# Editing a nanobody against a bacterial YbjN domain-containing protein

The target was a bacterial YbjN domain-containing protein: MNNLLWDLVAVTTTSWAADADSGVVWAGEFDGRRGVRLVQDCRDATTVWFETGDITLRFDAHLFGRTDDVDLQRRFLKFNHKSWPVAVSFDRREDVYLTGRIPAAAVDADMLGVIVGAIHDGVERLFPHCLAAARRGRETSR

The starting nanobody, numbered sequentially rather than by an antibody scheme, was: DVQLQASGGGSVQAGGSLRLSCVASQNLPSNTILGWYRQVPGSQRERVALIKKDTTVYAGSVEGRFTISRDNAKNSIYLQMNNLKPEDSAVYYCRASNKGDYWGQGTQVTVSS

Here is the predicted structure of the unmutated complex.
């Protein structure tokens, strides 16, 4: 039972949601996961989910729906070359996520801030390219 | 190496109030996560309330009725429990976590209808 990591995530995310300057507008629990909702410029918001495992903290945010655009997929691989602690990946349905995991022992409040900041910045950098690729797909399928 | 001594439990009628106390054997850093958990026989311990600095988190079942607080000068944390219900009956444990994970020995709360 990893109550210590969950407790840290809970108090830290709650403190962000109470801080008007944090860019976090909601924090809560759903289905055993701890979530935060980040304000974005490129879209309305991003929800980041934390899941506390036995030896790792896992985190993810949905970026975009499925894409067959090869140039966009190459952009994801180029992003991953230098990115940490998140990378772009596809889930089982091939939706696009920013995801990561780090050892539970490495997590403190500052690290949680780094994770959320990296997701925020990753979405800002990548989401407009996802929209552009979707427009190209609709135009060629007409 | 930190010892926690819980006290303040007892029997009250529904609607009543109790205040639990937990004293640490030494100073706890301000970034320590402090909390109260409770357990009824045959169940897992459940989180009741957490505090770190000025931030508090409560279980939904106690929100609005219970208040966690700390007094750094006395190395103590408290749980003020108001409008008690029979389902609040349990052994209540305090916990402190930073580099270590420390538990008090518990204090029994019994709420009769």
């Amino acid at each position: 039972m990893n109550n210590l990591l969950w407790d840290l995530v809970a108090v830290t995310t709650t403190s962000w949601a109470a801080d008007a300057d944090s860019g976090v507008v909601w924090a809560g629990e759903f289905d055993g996961r701890r979530g935060v909702r980040l304000v974005q410029d490129c879209r309305d918001a991003t929800t980041v989910w934390f899941e506390t495992g036995d030896i790792t903290l896992r985190f993810d945010a949905h970026l975009f729906g499925r894409t067959d655009d090869v140039d966009l997929q190459r952009r994801f691989l180029k992003f991953n070359h230098k990115s940490w602690p998140v990378a772009v990946s596809f889930d089982r349905r091939e939706d696009v996520y920013l995801t990561g995991r780090i050892p539970a022992a490495a997590v403190d409040a500052d690290m949680l801030g780094v994770i959320v900041g990296a997701i925020h910045d990753g979405v800002e950098r990548l989401f407009p390219h996802c929209l552009a690729a979707a427009r190209r797909g609709r135009e060629t399928s007409r | 190496d930190v010892q926690l001594q819980a006290s303040g439990g007892g029997s009250v009628q529904a609607g009543g109030s109790l205040r639990l106390s937990c004293v640490a054997s030494q100073n706890l850093p301000s970034n320590t996560i402090l909390g109260w958990y409770r357990q009824v026989p045959g169940s897992q311990r459940e989180r009741v309330a957490l505090i770190k600095k000025d931030t508090t988190v409560y279980a939904g079942s106690v929100e609005g009725r219970f208040t966690i607080s700390r007094d750094n000068a006395k190395n103590s944390i408290y749980l003020q429990m108001n409008n008690l219900k029979p389902e609040d009956s349990a052994v209540y444990y305090c916990r402190a976590s930073n580099k270590g994970d420390y538990w008090g020995q518990g204090t029994q709360v019994t709420v009769s209808s």

All structures and binding outcomes here were predicted by computation, and none was measured.

## Variant 1: Lys52→Val

Lys52→Val, in the binder's CDR2, was expected to reduce affinity greatly. Lysine had rested against the target's Val11, and valine did the same, so the contacts did not explain the loss. One possibility is that this position needed more reach than a short, branched side chain could offer. Lys52 stayed.

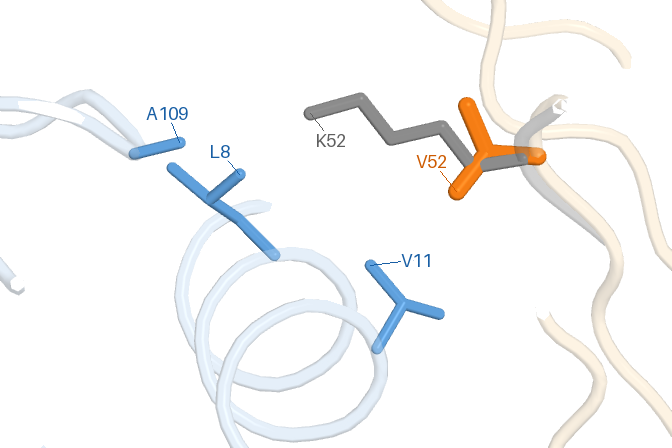
Lys52→Val is shown near target Leu8, Val11 and Ala109, with the old side chain in gray, the new one in orange and target residues in blue. Only one of the repeated predictions is pictured each time, with dashes for its possible hydrogen bonds; only those that persist from model to model count as bonds in the text.

## Variant 2: Ser30→Asp

With Ser30→Asp in CDR1, the nanobody was predicted to bind more tightly than the starting design. Neither residue made a lasting contact with the target. The added negative charge may have acted indirectly, perhaps on the shape of the loop. This variant became the best design so far.

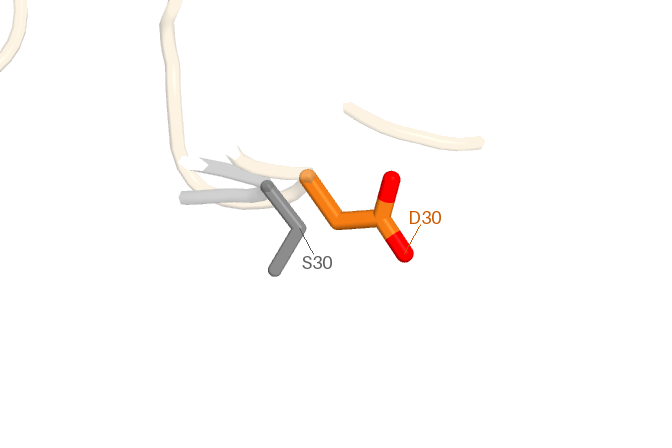
Ser30→Asp is shown with no target residue close enough to be drawn.

## Variant 3: Thr32→Ser

Thr32→Ser, also in CDR1, was predicted to be harmless but brought no gain. The edit removed a methyl group while preserving the hydroxyl, and neither side chain engaged the target consistently. Thr32 was retained.

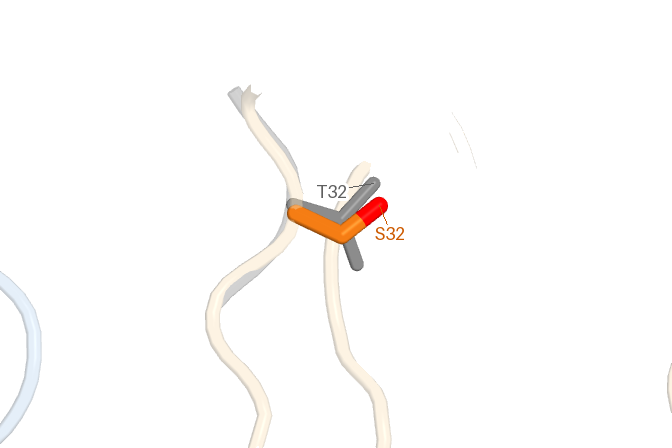
Thr32→Ser appears without target residues, as none lay near enough.

## Variant 4: Ser97→Val

In CDR3, Ser97→Val was predicted to be harmful. Serine had only grazed the target's Leu4, whereas valine packed against it. Extra hydrophobic contact often helps, so it did not account for this result. Valine's branching or the missing hydroxyl may have suited the loop poorly, and the edit was dropped.

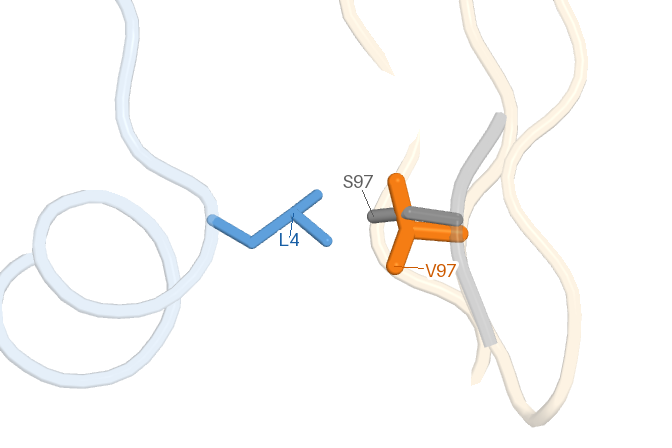
Ser97→Val is shown beside target Leu4.

## Variant 5: Arg95→Tyr

The CDR3 edit Arg95→Tyr was expected to enhance affinity. Arginine had lain against target Leu4 and formed a salt bridge with Asp7. Tyrosine gave up that bridge and covered both Leu4 and Leu8. These leucines sat about a helical turn apart, forming a nonpolar patch that probably suited a broad ring better than a charged tip.

The binder also shifted on the target. Its Asn31 gained a hydrogen bond to target Asp110, its Ile33 reached Ala109, and its Tyr37 met Leu4. In exchange, binder Ile33, Arg47 and Lys52 lost their packing against target Asp7, Trp6 and Val11, respectively. The benefit may therefore have come partly from the rearrangement. Tyr95 joined Asp30 in the best design so far.

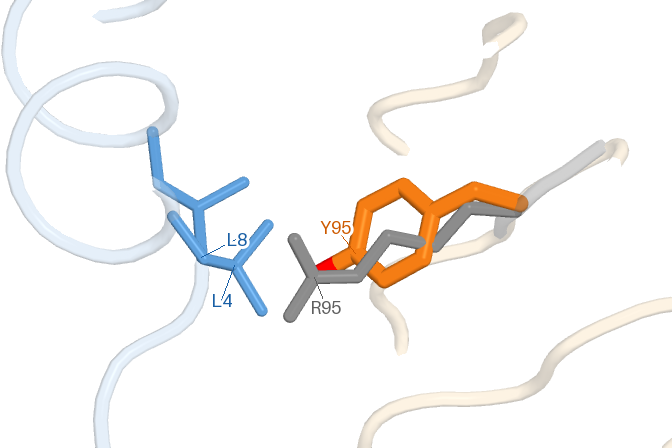
Arg95→Tyr is shown with target Leu4 and Leu8, the old binder laid onto the new pose.

## Variant 6: Leu50→Asn

A nanobody carrying Leu50→Asn in CDR2 was predicted to bind far more weakly. Leucine had sat against target Asp7 and Val11, but with asparagine the binder could not be placed reliably. Asparagine is close to leucine in size, which suggested that the difficulty was putting a polar amide against a nonpolar valine. Leu50 was kept.

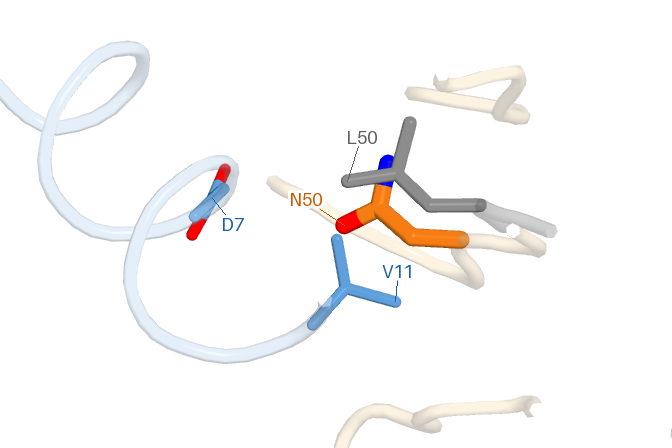
Leu50→Asn is shown alongside target Asp7 and Val11.

## Variant 7: Asn98→Met

Asn98→Met in CDR3 was expected to leave affinity about unchanged. Both residues merely brushed Asp108, in a target loop. The longer, less polar methionine apparently found nothing useful to pack against, and it was not carried forward.

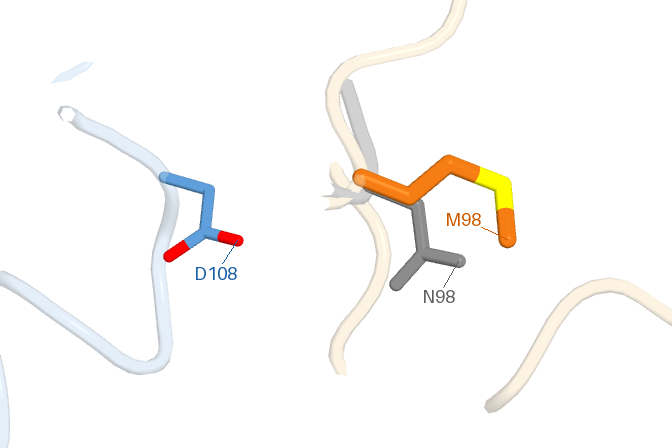
Asn98→Met is shown near target Asp108.

## Variant 8: Ile33→Asp

In CDR1, Ile33→Asp was predicted to be very harmful. Isoleucine had nestled among target Leu8, Val11 and Ala109, while the aspartate variant yielded no dependable binding arrangement. Burying a carboxylate there would strip away its water without supplying a polar partner, a likely reason for the loss. Ile33 remained.

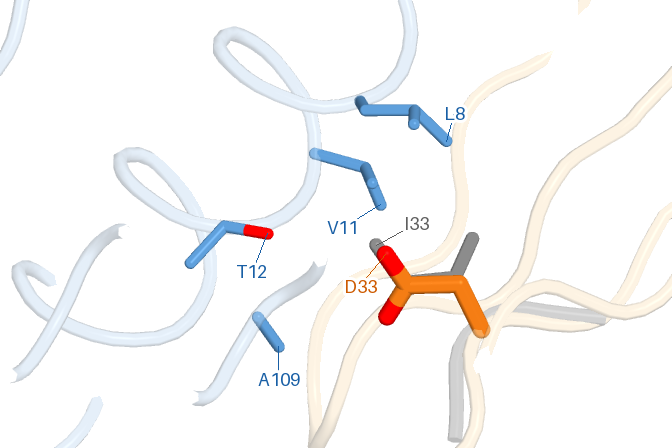
The Ile33→Asp variant is laid onto the earlier design's pose, with target Leu8, Val11, Thr12 and Ala109.

## Variant 9: Lys99→Arg

The CDR3 edit Lys99→Arg was predicted to be neutral. Each residue formed a hydrogen bond to target Asp108 through its own backbone. That bond did not require a particular side chain, and the positive charge was also preserved, which plausibly explained the tolerance. The design kept Lys99.

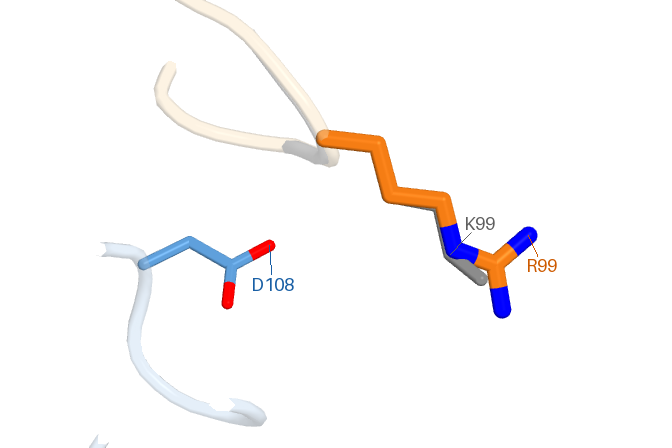
Lys99→Arg is shown next to target Asp108.

## Variant 10: Asp101→Phe

Asp101→Phe, in CDR3, was expected to reduce affinity sharply. Aspartate had made only glancing contact with target Leu4 and Leu8, whereas phenylalanine lay against Ala106, Val107 and Asp108.

Nearby, binder Ser97 gained a hydrogen bond to the backbone of target Ala109. Binder Asn98 formed a backbone-to-backbone hydrogen bond with target Asp110, against which binder Lys99 now packed. However, binder Asn31 lost its bond to Asp110, and binder Lys52 lost both a hydrogen bond to target Ser15 and packing against Ala109. The new CDR3 interactions seemed to come at the expense of more useful ones in CDR1 and CDR2. The edit was discarded.

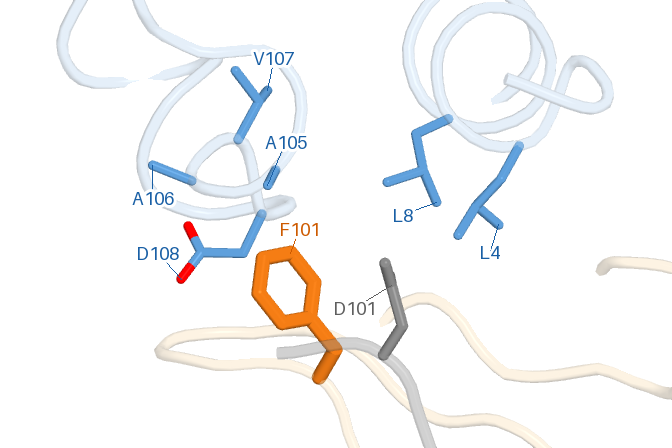
Asp101→Phe is shown with target Leu4, Leu8 and the stretch from Ala105 to Asp108.

## Variant 11: Tyr95→Glu

With Tyr95→Glu in CDR3, the binder was predicted to bind much more weakly than the best design so far. Tyrosine had covered target Leu4 and Leu8, and the glutamate variant had no trustworthy placement. A negative charge was probably a poor match for those leucines, especially with the target's acidic Asp7 nearby. Tyr95 stayed.

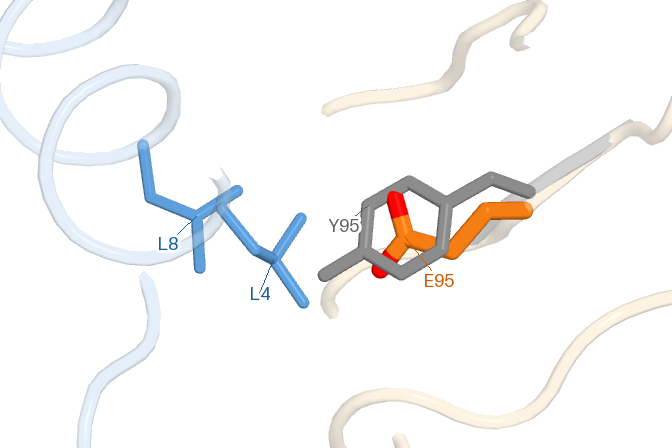
The Tyr95→Glu variant is overlaid on the earlier design's pose, beside target Leu4 and Leu8.

## Variant 12: Ser97→Gly

Ser97→Gly in CDR3 was expected to reduce affinity. In the best design so far, serine packed against target Leu8. Glycine, having no side chain, lost that contact and only skimmed Asp108, and it may also have loosened the loop. Valine had fared poorly too, though before the pose shifted, so serine's modest size or its hydroxyl appeared useful. Ser97 was retained.

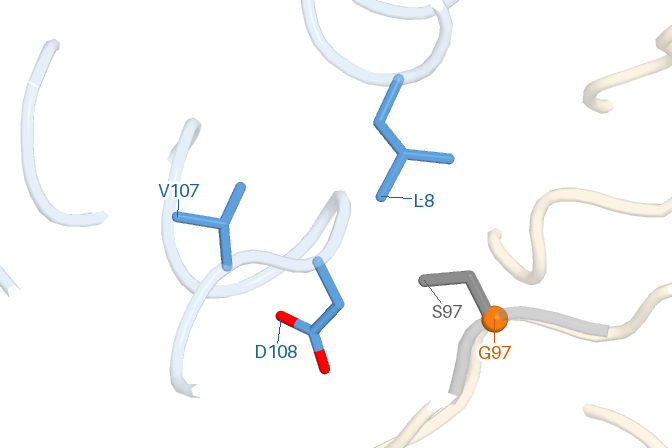
Ser97→Gly is shown with target Leu8, Val107 and Asp108.

## Variant 13: Tyr95→Leu

Tyr95→Leu in CDR3 was predicted to be harmful. Where the ring had spanned target Leu4 and Leu8, leucine scarcely reached Leu4. Binder Lys99 gained salt bridges to target Asp108 and Asp110, and binder Lys52 moved its hydrogen bond from target Ser15 to Thr12. Meanwhile, binder Ile33 and Lys52 both lost their packing against target Ala109.

The new salt bridges evidently did not compensate. Leucine cost less than glutamate had, suggesting that position 95 benefited from both nonpolar character and the breadth of a ring. Tyrosine was kept.

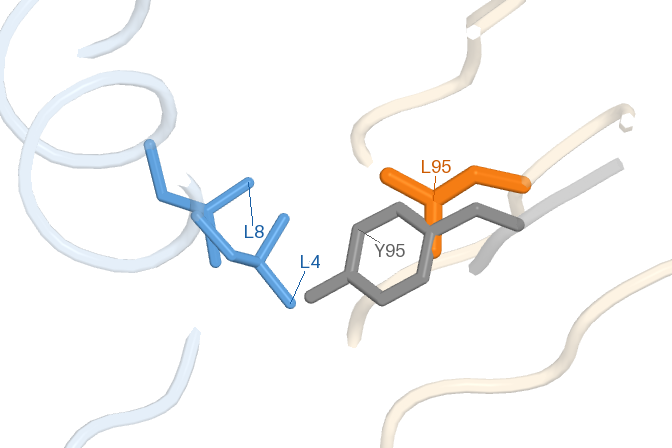
Tyr95→Leu is shown beside target Leu4 and Leu8.

## Variant 14: Leu50→Trp

The CDR2 edit Leu50→Trp was expected to reduce affinity severely. Leucine had fitted against target Asp7 and Val11, but tryptophan left the binder's position uncertain. Its large ring system probably did not fit. Together with the asparagine result, this implied that both size and polarity mattered here. Leu50 remained.

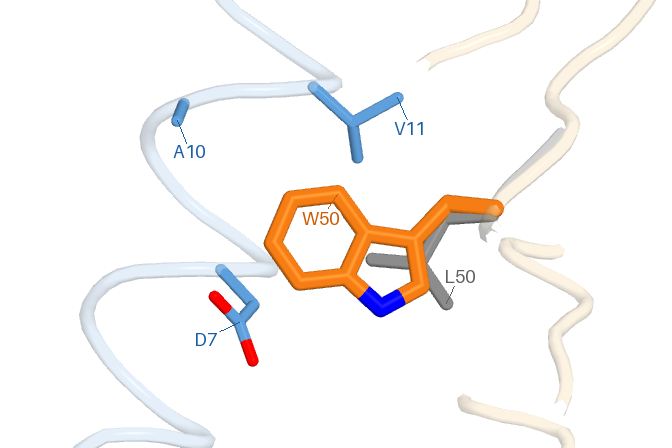
The Leu50→Trp variant is laid onto the earlier design's pose, with target Asp7, Ala10 and Val11.

## Variant 15: Lys52→Tyr

Lys52→Tyr in CDR2 was predicted to be helpful. Lysine had packed against target Thr12, Ser15 and Ala109 and hydrogen-bonded to Ser15. Tyrosine kept that packing and extended it to Val11. It did not keep the hydrogen bond, but binder Thr55 gained one to Ser15.

Unlike the valine tried in the starting design, tyrosine offered reach as well as a wide nonpolar face, which likely let it fill this part of the interface. The edit was carried forward.

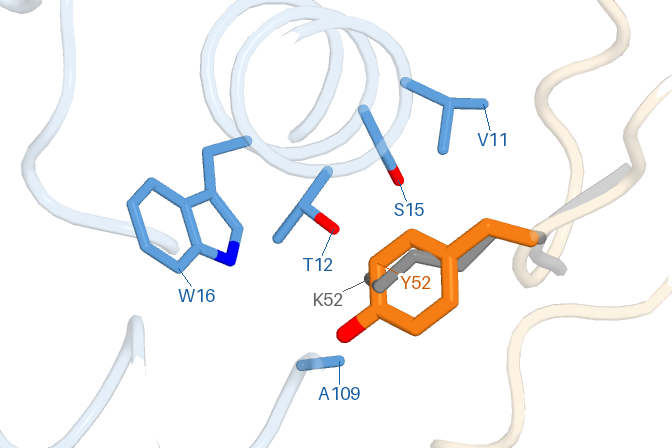
Lys52→Tyr is shown with target Val11, Thr12, Ser15, Trp16 and Ala109.

## The final design: Ser30→Asp + Lys52→Tyr + Arg95→Tyr

Variant 15 was the best design overall and was predicted to bind far more tightly than the starting nanobody. Its complex was modeled with confidence.

Its sequence was: DVQLQASGGGSVQAGGSLRLSCVASQNLPDNTILGWYRQVPGSQRERVALIYKDTTVYAGSVEGRFTISRDNAKNSIYLQMNNLKPEDSAVYYCYASNKGDYWGQGTQVTVSS

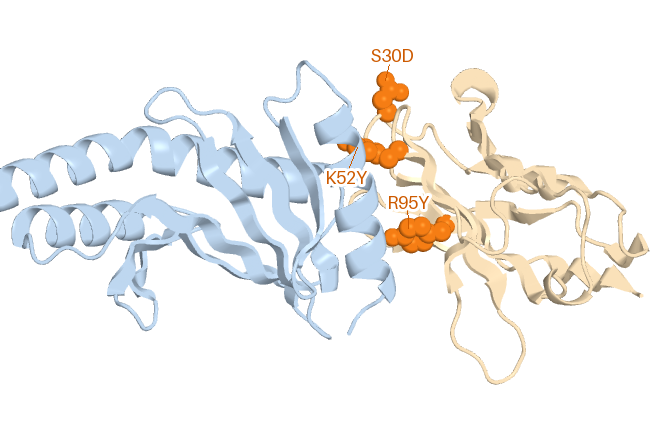
The final complex is shown with the target in pale blue, the binder in pale orange and the side chains that differ from the start as orange spheres.

## What this target wants from a binder

The predictions favored well-fitted nonpolar cover over the target's helical face at Leu4, Leu8 and Val11, extending to Ala109. On the binder, that meant tyrosine rings at positions 52 and 95, medium-sized aliphatic side chains at Ile33 and Leu50, and a small serine at 97. Binder Val57 added packing against Val11.

Polar contacts bordered this core. Binder Tyr37 and Arg47 engaged target Asp7, while binder Thr55, Asn31 and the Lys99 backbone bonded to target Ser15, Asp110 and Asp108, respectively. Of these binder positions only 99 was edited, so the importance of the others remained untested. Asp30 was favored without any steady contact, and the edits tried at 32, 98 and 99 made little difference.

The predictions disfavored acidic side chains at 33 and 95, a polar or oversized one at 50, smaller aliphatic ones at 52 and 95, valine or glycine at 97, and phenylalanine at 101. New contacts alone did not ensure better predicted affinity, and they had to be weighed against what the rest of the interface gave up.